# Design review of a nanobody against KikA

The nanobody covers a mostly helical surface of the IncN plasmid KikA protein from Burkholderia, where hydrophobic side chains lie among charged and polar ones, with loop residues alongside.

Target sequence: MKIRMLSLAAIVLAAAVSGQAEAKDNNDACGAILCLVGEAMGQGGGRACTPYLAKYFAIQVFHHGFSASRTASARRDFLNQCSSGDPAQKSLIDSRYGSKRDGP

Starting nanobody: QVQLVESGGGLVQAGGSLRLSCAASGYTSSIELMGWFRQAPGKEREGVAAMAWDTDATLYADSVKGRFTISRDKGKNTVYLQMDSLKPEDTATYYCAADLDTDDPFPYEQWGQGTQVTVSS

Predicted structure:
């Protein structure tokens, strides 16, 4: 009689709602992750990385002058458009580069 | 402006562990990242692990993930590399390096002298 809890159904509903297919990744965000990881590991990607680095560092937010914290937040949102990106990589990129006005 | 001194290298059997230390001195407030690198004879230097100085953010080379752990003690201006499950392939000179917040755009401006790690089979 207690088997009607349908924790399976509740789990399925939660999984179905939260288990939606991943959105298509933004190639610019994924490229930025790959290129910035290379920079952080001392092995930058050269000119192939120039467009990806340029897009990342062009994200700048001003609020009574350059806002490091708002810029970091906007860059984090950009990197998260690459859902396949490693969270640890994104976190290190945010820490090192997220609040910097100019890049390497 | 930043001096780095590694220690903790040595000879260890495969499967063993070592902990490397890198003590930083000088203008350490300029450090953005600390990194561990290694170079075996006749090979190019490769990044092993990196850590943001002011956060817990870390990054590892695929070849060491799950075996090596980078950490730091900001009070001692020291970064560590715990190396477990060592393999003969890990034999190299290990260097710590600091990526500084300067006008120079090149990463990892300051390097230690290196410490030898030899893993016997």
């Amino acid at each position: 009689m207690k088997i009607r809890m349908l924790s399976l159904a509740a789990i399925v509903l939660a999984a179905a709602v939260s288990g939606q297919a991943e959105a298509k990744d933004n190639n610019d965000a994924c490229g930025a992750i790959l290129c910035l990881v290379g920079e952080a590991m001392g092995q930058g990607g050269g000119r192939a990385c120039t467009p990806y680095l340029a897009k990342y560092f062009a994200i700048q937010v001003f609020h009574h002058g350059f806002s490091a914290s708002r810029t970091a937040s906007a860059r984090r949102d950009f990197l998260n458009q690459c859902s396949s990106g490693d969270p640890a990589q994104k976190s290190l990129i945010d820490s090192r580069y997220g609040s910097k006005r100019d890049g390497p | 402006q930043v001096q780095l001194v590694e220690s903790g290298g040595g000879l260890v059997q495969a499967g063993g562990s070592l902990r490397l230390s890198c003590a930083a001195s000088g203008y350490t407030s300029s450090i953005e990242l600390m990194g561990w690198f290694r170079q075996a004879p006749g090979k190019e230097r490769e990044g092993v692990a990196a850590m943001a100085w002011d956060t817990d953010a870390t990054l590892y080379a695929d070849s060491v993930k799950g075996r090596f752990t980078i950490s730091r003690d900001k009070g001692k201006n020291t970064v560590y590399l715990q190396m477990d499950s060592l393999k003969p392939e890990d034999t190299a000179t290990y260097y710590c390096a600091a990526d500084l917040d300067t006008d120079d755009p090149f990463p990892y401006e300051q390097w230690g002298q290196g410490t030898q790690v030899t893993v016997s089979s």

All structures here are predictions, and each effect on binding is inferred from the modelled interface, with nothing measured. Residues are numbered sequentially along each chain, and mutations are always in the binder.

In the starting design, binder E32, D99 and D101 form salt bridges with a basic patch made of target R96 and K100. Binder L33, F37, A57, L59 and Y108 cover a largely nonpolar area that includes target V37, A40, M41, G42 and L92.

1. E32->Y gives a poorer predicted binder than the start. In CDR1, the glutamate rests against target R96 and forms a salt bridge with K100. Tyrosine touches both but cannot pair charges, the likely cost, and binder T55 also loses its packing against target S95.

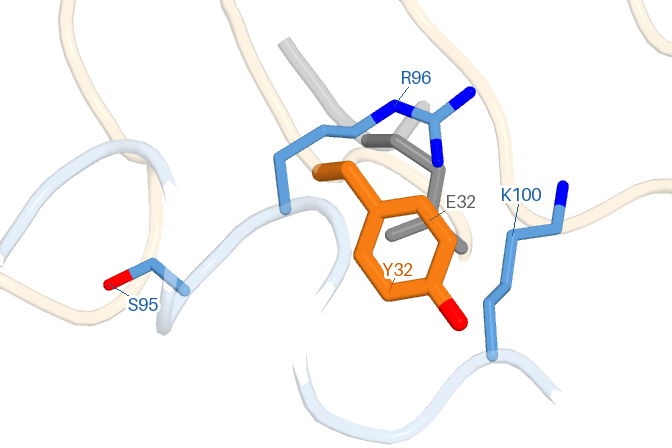
E32->Y beside target S95, R96 and K100, with the old side chain gray, the new one orange and target residues blue. Only one of the repeated predictions is pictured each time, with dashes for its possible hydrogen bonds; the text goes by what most predictions agree on, which may be fewer bonds.

2. With L33->I + D99->N, predicted binding is much weaker. Binder L33 in CDR1 lies against target A40 and R96, while D99 in CDR3 pairs with that same arginine. The variant cannot be placed reliably, so its contacts are unknown, and either the altered branching or the lost charge could be responsible.

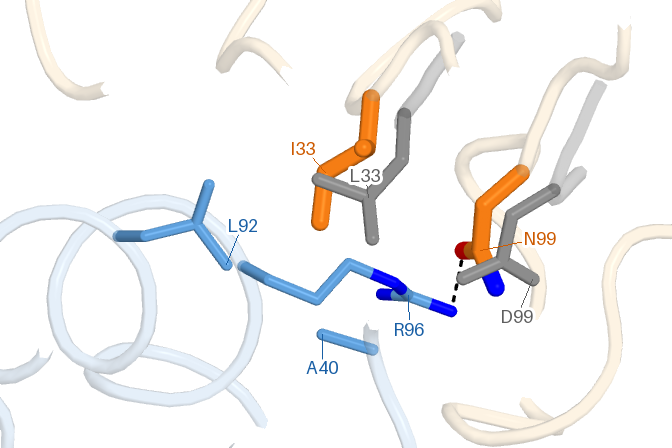
L33->I + D99->N with target A40, L92 and R96.

3. L59->Q + D101->E is predicted to be highly damaging. The CDR2 leucine sits among target V37, M41, Q89 and L92, and the CDR3 aspartate forms a salt bridge with target K100. Both replacements are longer and may fit poorly, but there is no dependable model of the complex to tell their effects apart.

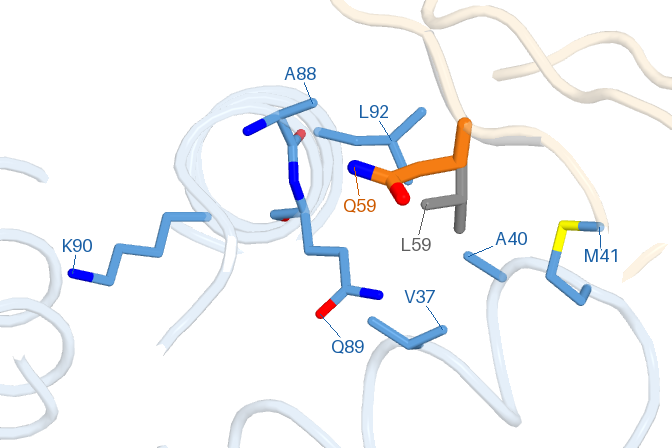
L59->Q superimposed on the earlier design's pose, near target V37, M41, Q89 and L92.

4. L59->T underperforms the starting design in silico. Threonine keeps the leucine's contacts with target M41 and L92 but loses V37 and Q89. It is probably too short to span this site.

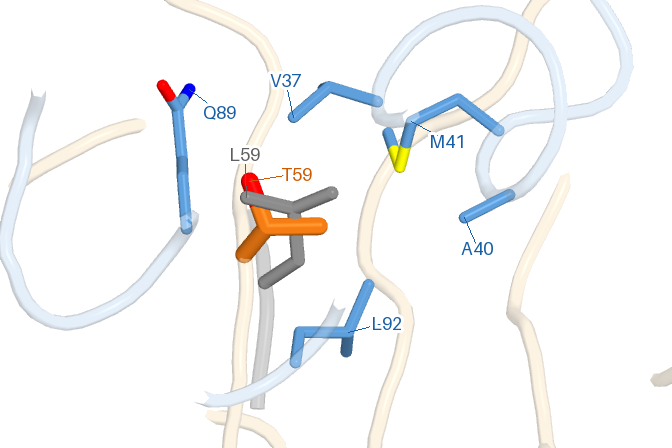
L59->T among target V37, A40, M41, Q89 and L92.

5. L33->F + A57->T is predicted to diminish binding sharply. Binder L33 meets target A40 and R96, and A57 in CDR2 meets target L92. Both side chains grow, so crowding is plausible, though the variant's position on the target is too uncertain to confirm it.

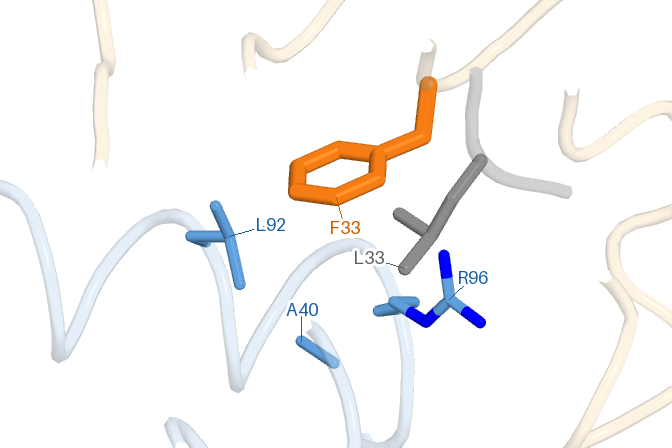
L33->F near target A40, L92 and R96.

6. M34->I + P107->K gives a better predicted binder and becomes the best design so far. Position 34 in CDR1 has no consistent target contact before or after. In CDR3, P107 only grazes target E39, and the lysine finds no lasting partner. The contacts do not explain the gain.

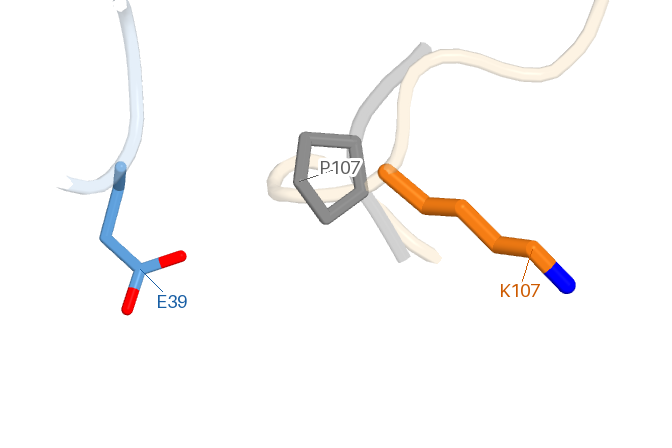
P107->K near target E39.

7. D54->N is predicted to boost binding and is carried forward with I34 and K107. Neither side chain at this CDR2 position makes sustained contact with the target. A negative charge is removed, but no direct interaction accounts for the result.

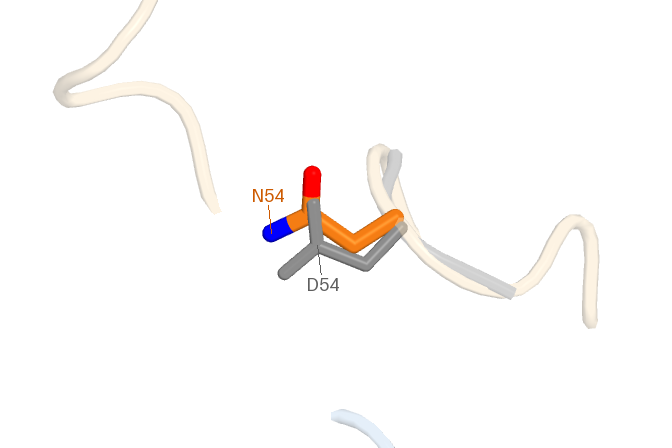
D54->N, with no target residue close enough to be drawn.

8. With L59->R, predicted binding is far weaker than for the best design so far. A long, charged side chain replaces the leucine lodged among target V37, M41, Q89 and L92. No trustworthy arrangement emerges, perhaps because this mostly nonpolar site cannot accommodate arginine's size and charge.

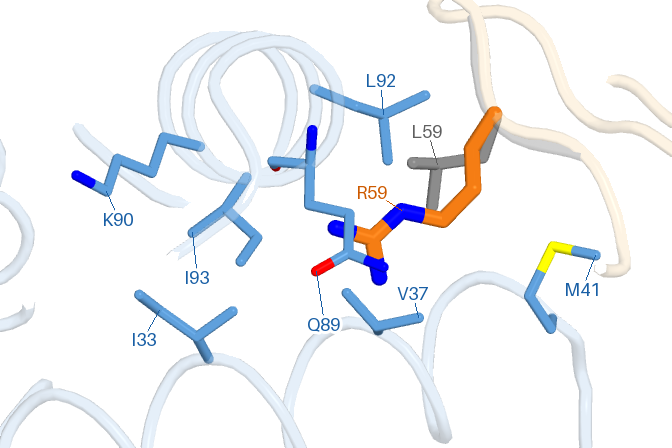
L59->R superimposed on the earlier design's pose, near target V37, M41, Q89, K90 and L92.

9. T58->I + D101->N yields a poorer predicted binder. Position 58 in CDR2 only brushes target A88 and L92 with either side chain. Binder D101, salt-bridged at the start, has just marginal contact with target K100 in the best design so far, as does the asparagine. Weaker attraction to the basic patch is possible, but the contacts leave the loss unexplained.

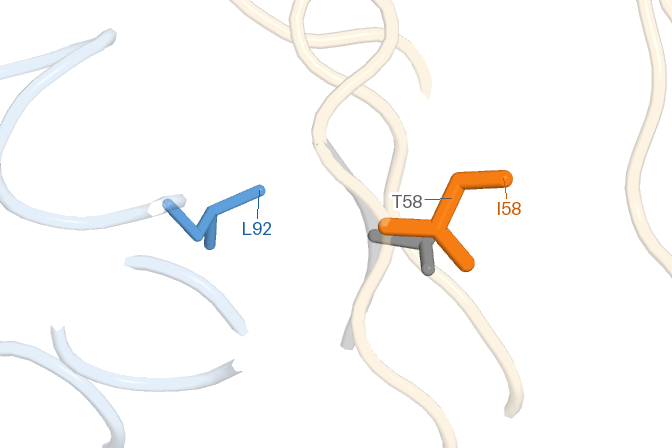
T58->I beside target L92.

10. E32->Y + F106->W underperforms by a wide margin in silico. The tyrosine stays against target R96 but gives up the salt bridge to K100. In the best design so far, F106 of CDR3 nestles among target L36, E39, L53, F57, Y97 and P104. Tryptophan loses target L53 and gains G103, suggesting that the larger ring seats differently. E32->Y alone costs less in design 1, which hints that tryptophan adds harm, although the backgrounds differ.

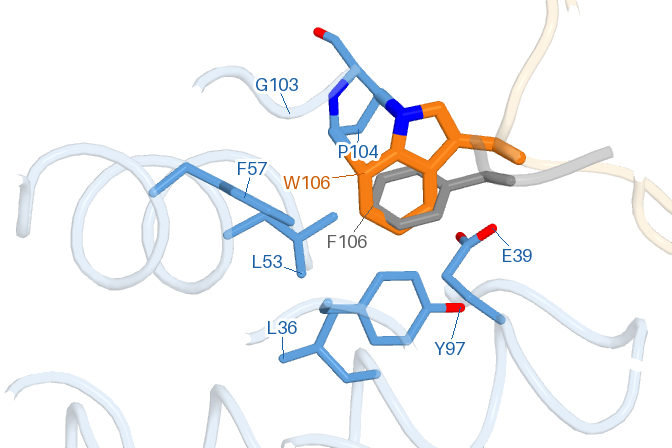
F106->W among target L36, E39, L53, F57, Y97, G103 and P104.

11. E32->K is predicted to be severely damaging. The glutamate lies against target R96 and pairs with K100, whereas the lysine variant has no reliable placement. Repulsion from the basic patch is the likely reason, consistent with the milder penalty for neutral tyrosine alone.

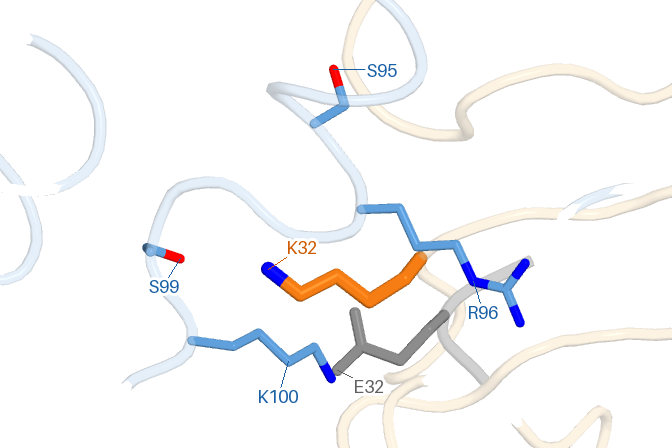
E32->K near target S95, R96, S99 and K100.

12. P105->I + Y108->K makes predicted binding much weaker. In CDR3, P105 has a backbone hydrogen bond to target R96 and touches G103. Binder Y108 covers target A40 and G42 and hydrogen-bonds to the A40 backbone. Lysine would probably mimic that ring and hydroxyl poorly, but the complex is unresolved in the prediction and neither mutation is tested alone.

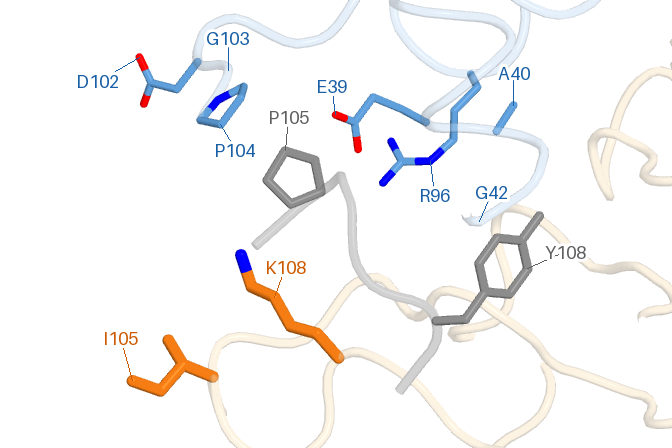
P105->I + Y108->K superimposed on the earlier design's pose, near target A40, G42, R96, G103 and P104.

13. A57->L + L59->A produces a far poorer predicted binder. Both original residues touch target L92, and binder L59 also reaches target V37, M41 and Q89. Moving the bulk along CDR2 could crowd one spot and hollow out the other, though no credible bound structure is available to check.

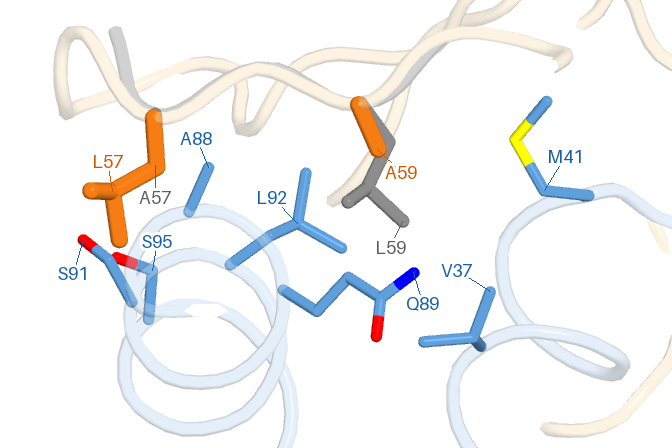
A57->L + L59->A superimposed on the earlier design's pose, near target V37, M41, Q89, S91 and L92.

14. L59->W + F106->L is predicted to diminish binding greatly. It puts a bulky ring at the site beside target M41 and L92 and removes the ring that meets target L36, F57 and Y97. The new contacts cannot be established, and a size mismatch at either site could explain the loss.

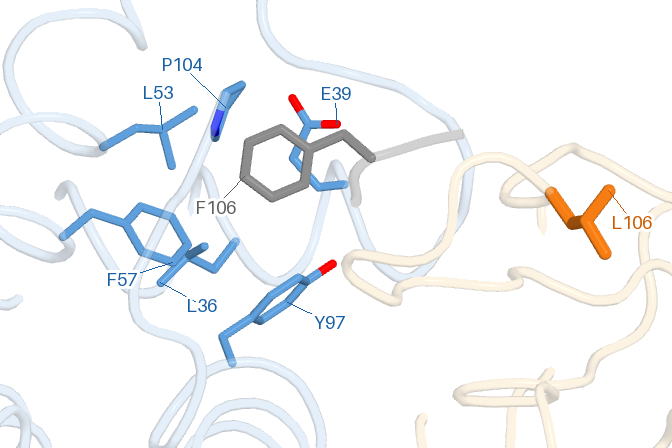
F106->L superimposed on the earlier design's pose, among target L36, E39, L53, F57, Y97 and P104.

15. A50->S + L59->E underperforms heavily in silico. Binder A50 in CDR2 only skims target A40, M41 and L92, while binder L59 sits firmly against the last two, as well as V37 and Q89. Burying a charge there is a plausible penalty, but the binding mode is uncertain and the serine may contribute.

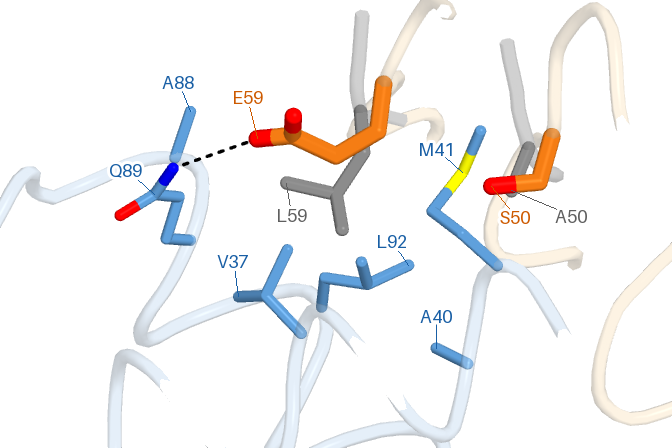
A50->S + L59->E with target V37, A40, M41, Q89 and L92.

16. D56->G + D99->Q is predicted to be advantageous, and both mutations join the best design so far. Position 56 in CDR2 has no persistent target contact in either form. At position 99, the salt bridge to target R96 gives way to hydrogen bonds with target R96, Y97 and the E39 backbone, plus packing against R96. Binder E32 gains a salt bridge to that arginine, and binder P105 gains contact with target P104. The longer amide seems to tie these parts of the site together, though the glycine may also help by changing loop flexibility.

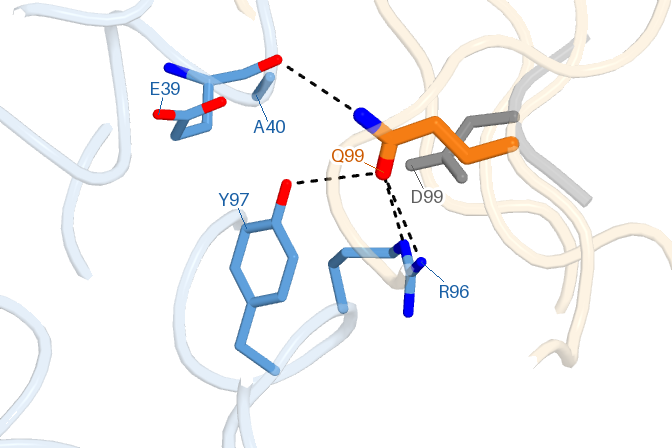
D99->Q with target E39, A40, R96 and Y97.

17. L59->N + P105->V outperforms the best design so far in silico and is kept. Asparagine loses the leucine's contacts with target V37 and L92, retains M41 and hydrogen-bonds to Q89. Valine preserves the backbone hydrogen bond to target R96 and lies against Y97 instead of G103 and P104. Elsewhere, binder A57 gains target S91 and binder L33 loses target L92. The new hydrogen bond may repay the lost packing, or the valine may offset a cost at position 59.

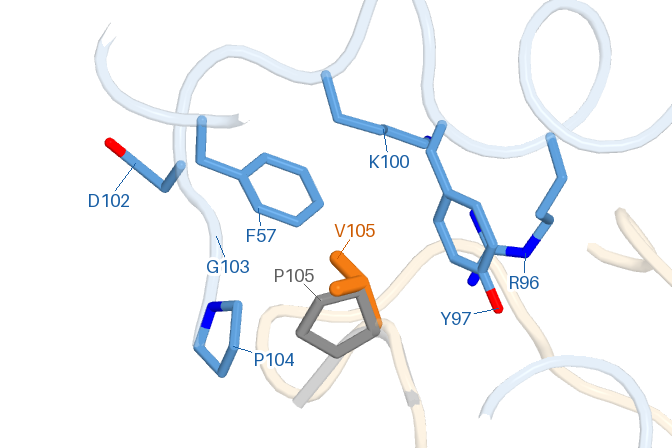
P105->V near target F57, R96, Y97, G103 and P104.

The best design overall is design 17, a far better predicted binder than the start, with a confidently modelled interface. It carries M34->I + D54->N + D56->G + L59->N + D99->Q + P105->V + P107->K.

Final nanobody: QVQLVESGGGLVQAGGSLRLSCAASGYTSSIELIGWFRQAPGKEREGVAAMAWNTGATNYADSVKGRFTISRDKGKNTVYLQMDSLKPEDTATYYCAAQLDTDDVFKYEQWGQGTQVTVSS

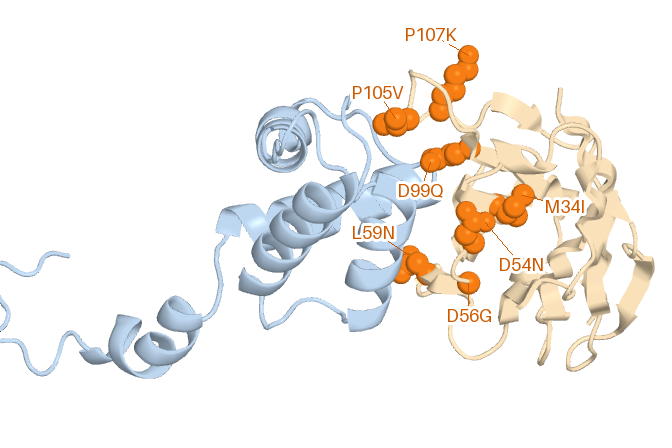
The whole final complex, with the target pale blue, the binder pale orange and side chains that differ from the start as orange spheres.

At the target's R96 and K100, the predictions favor an acidic partner, most clearly binder E32, with D101 also salt-bridged in the final model. Binder position 99 need not be charged: glutamine there links target R96, Y97 and the E39 backbone. The favored designs keep binder L33 against target A40 and R96, and a small A57 against target L92. They also keep binder F106 among target L36, L53, F57 and Y97, and binder Y108 over target A40 and G42. Support for these choices, apart from E32, comes from contacts and paired mutations.

At binder position 59, the predictions favor a medium-sized, uncharged side chain that reaches target M41 and Q89: leucine, or asparagine when accompanied by binder V105. Binder N54, G56 and the I34 and K107 pair are worth retaining because they arrive with predicted gains, despite lacking steady target contacts. The changes to avoid are loss or reversal of the charge at binder position 32, charge or a marked size change at 59 and, less certainly, added bulk at 33 or 57 and replacement of the rings at 106 and 108.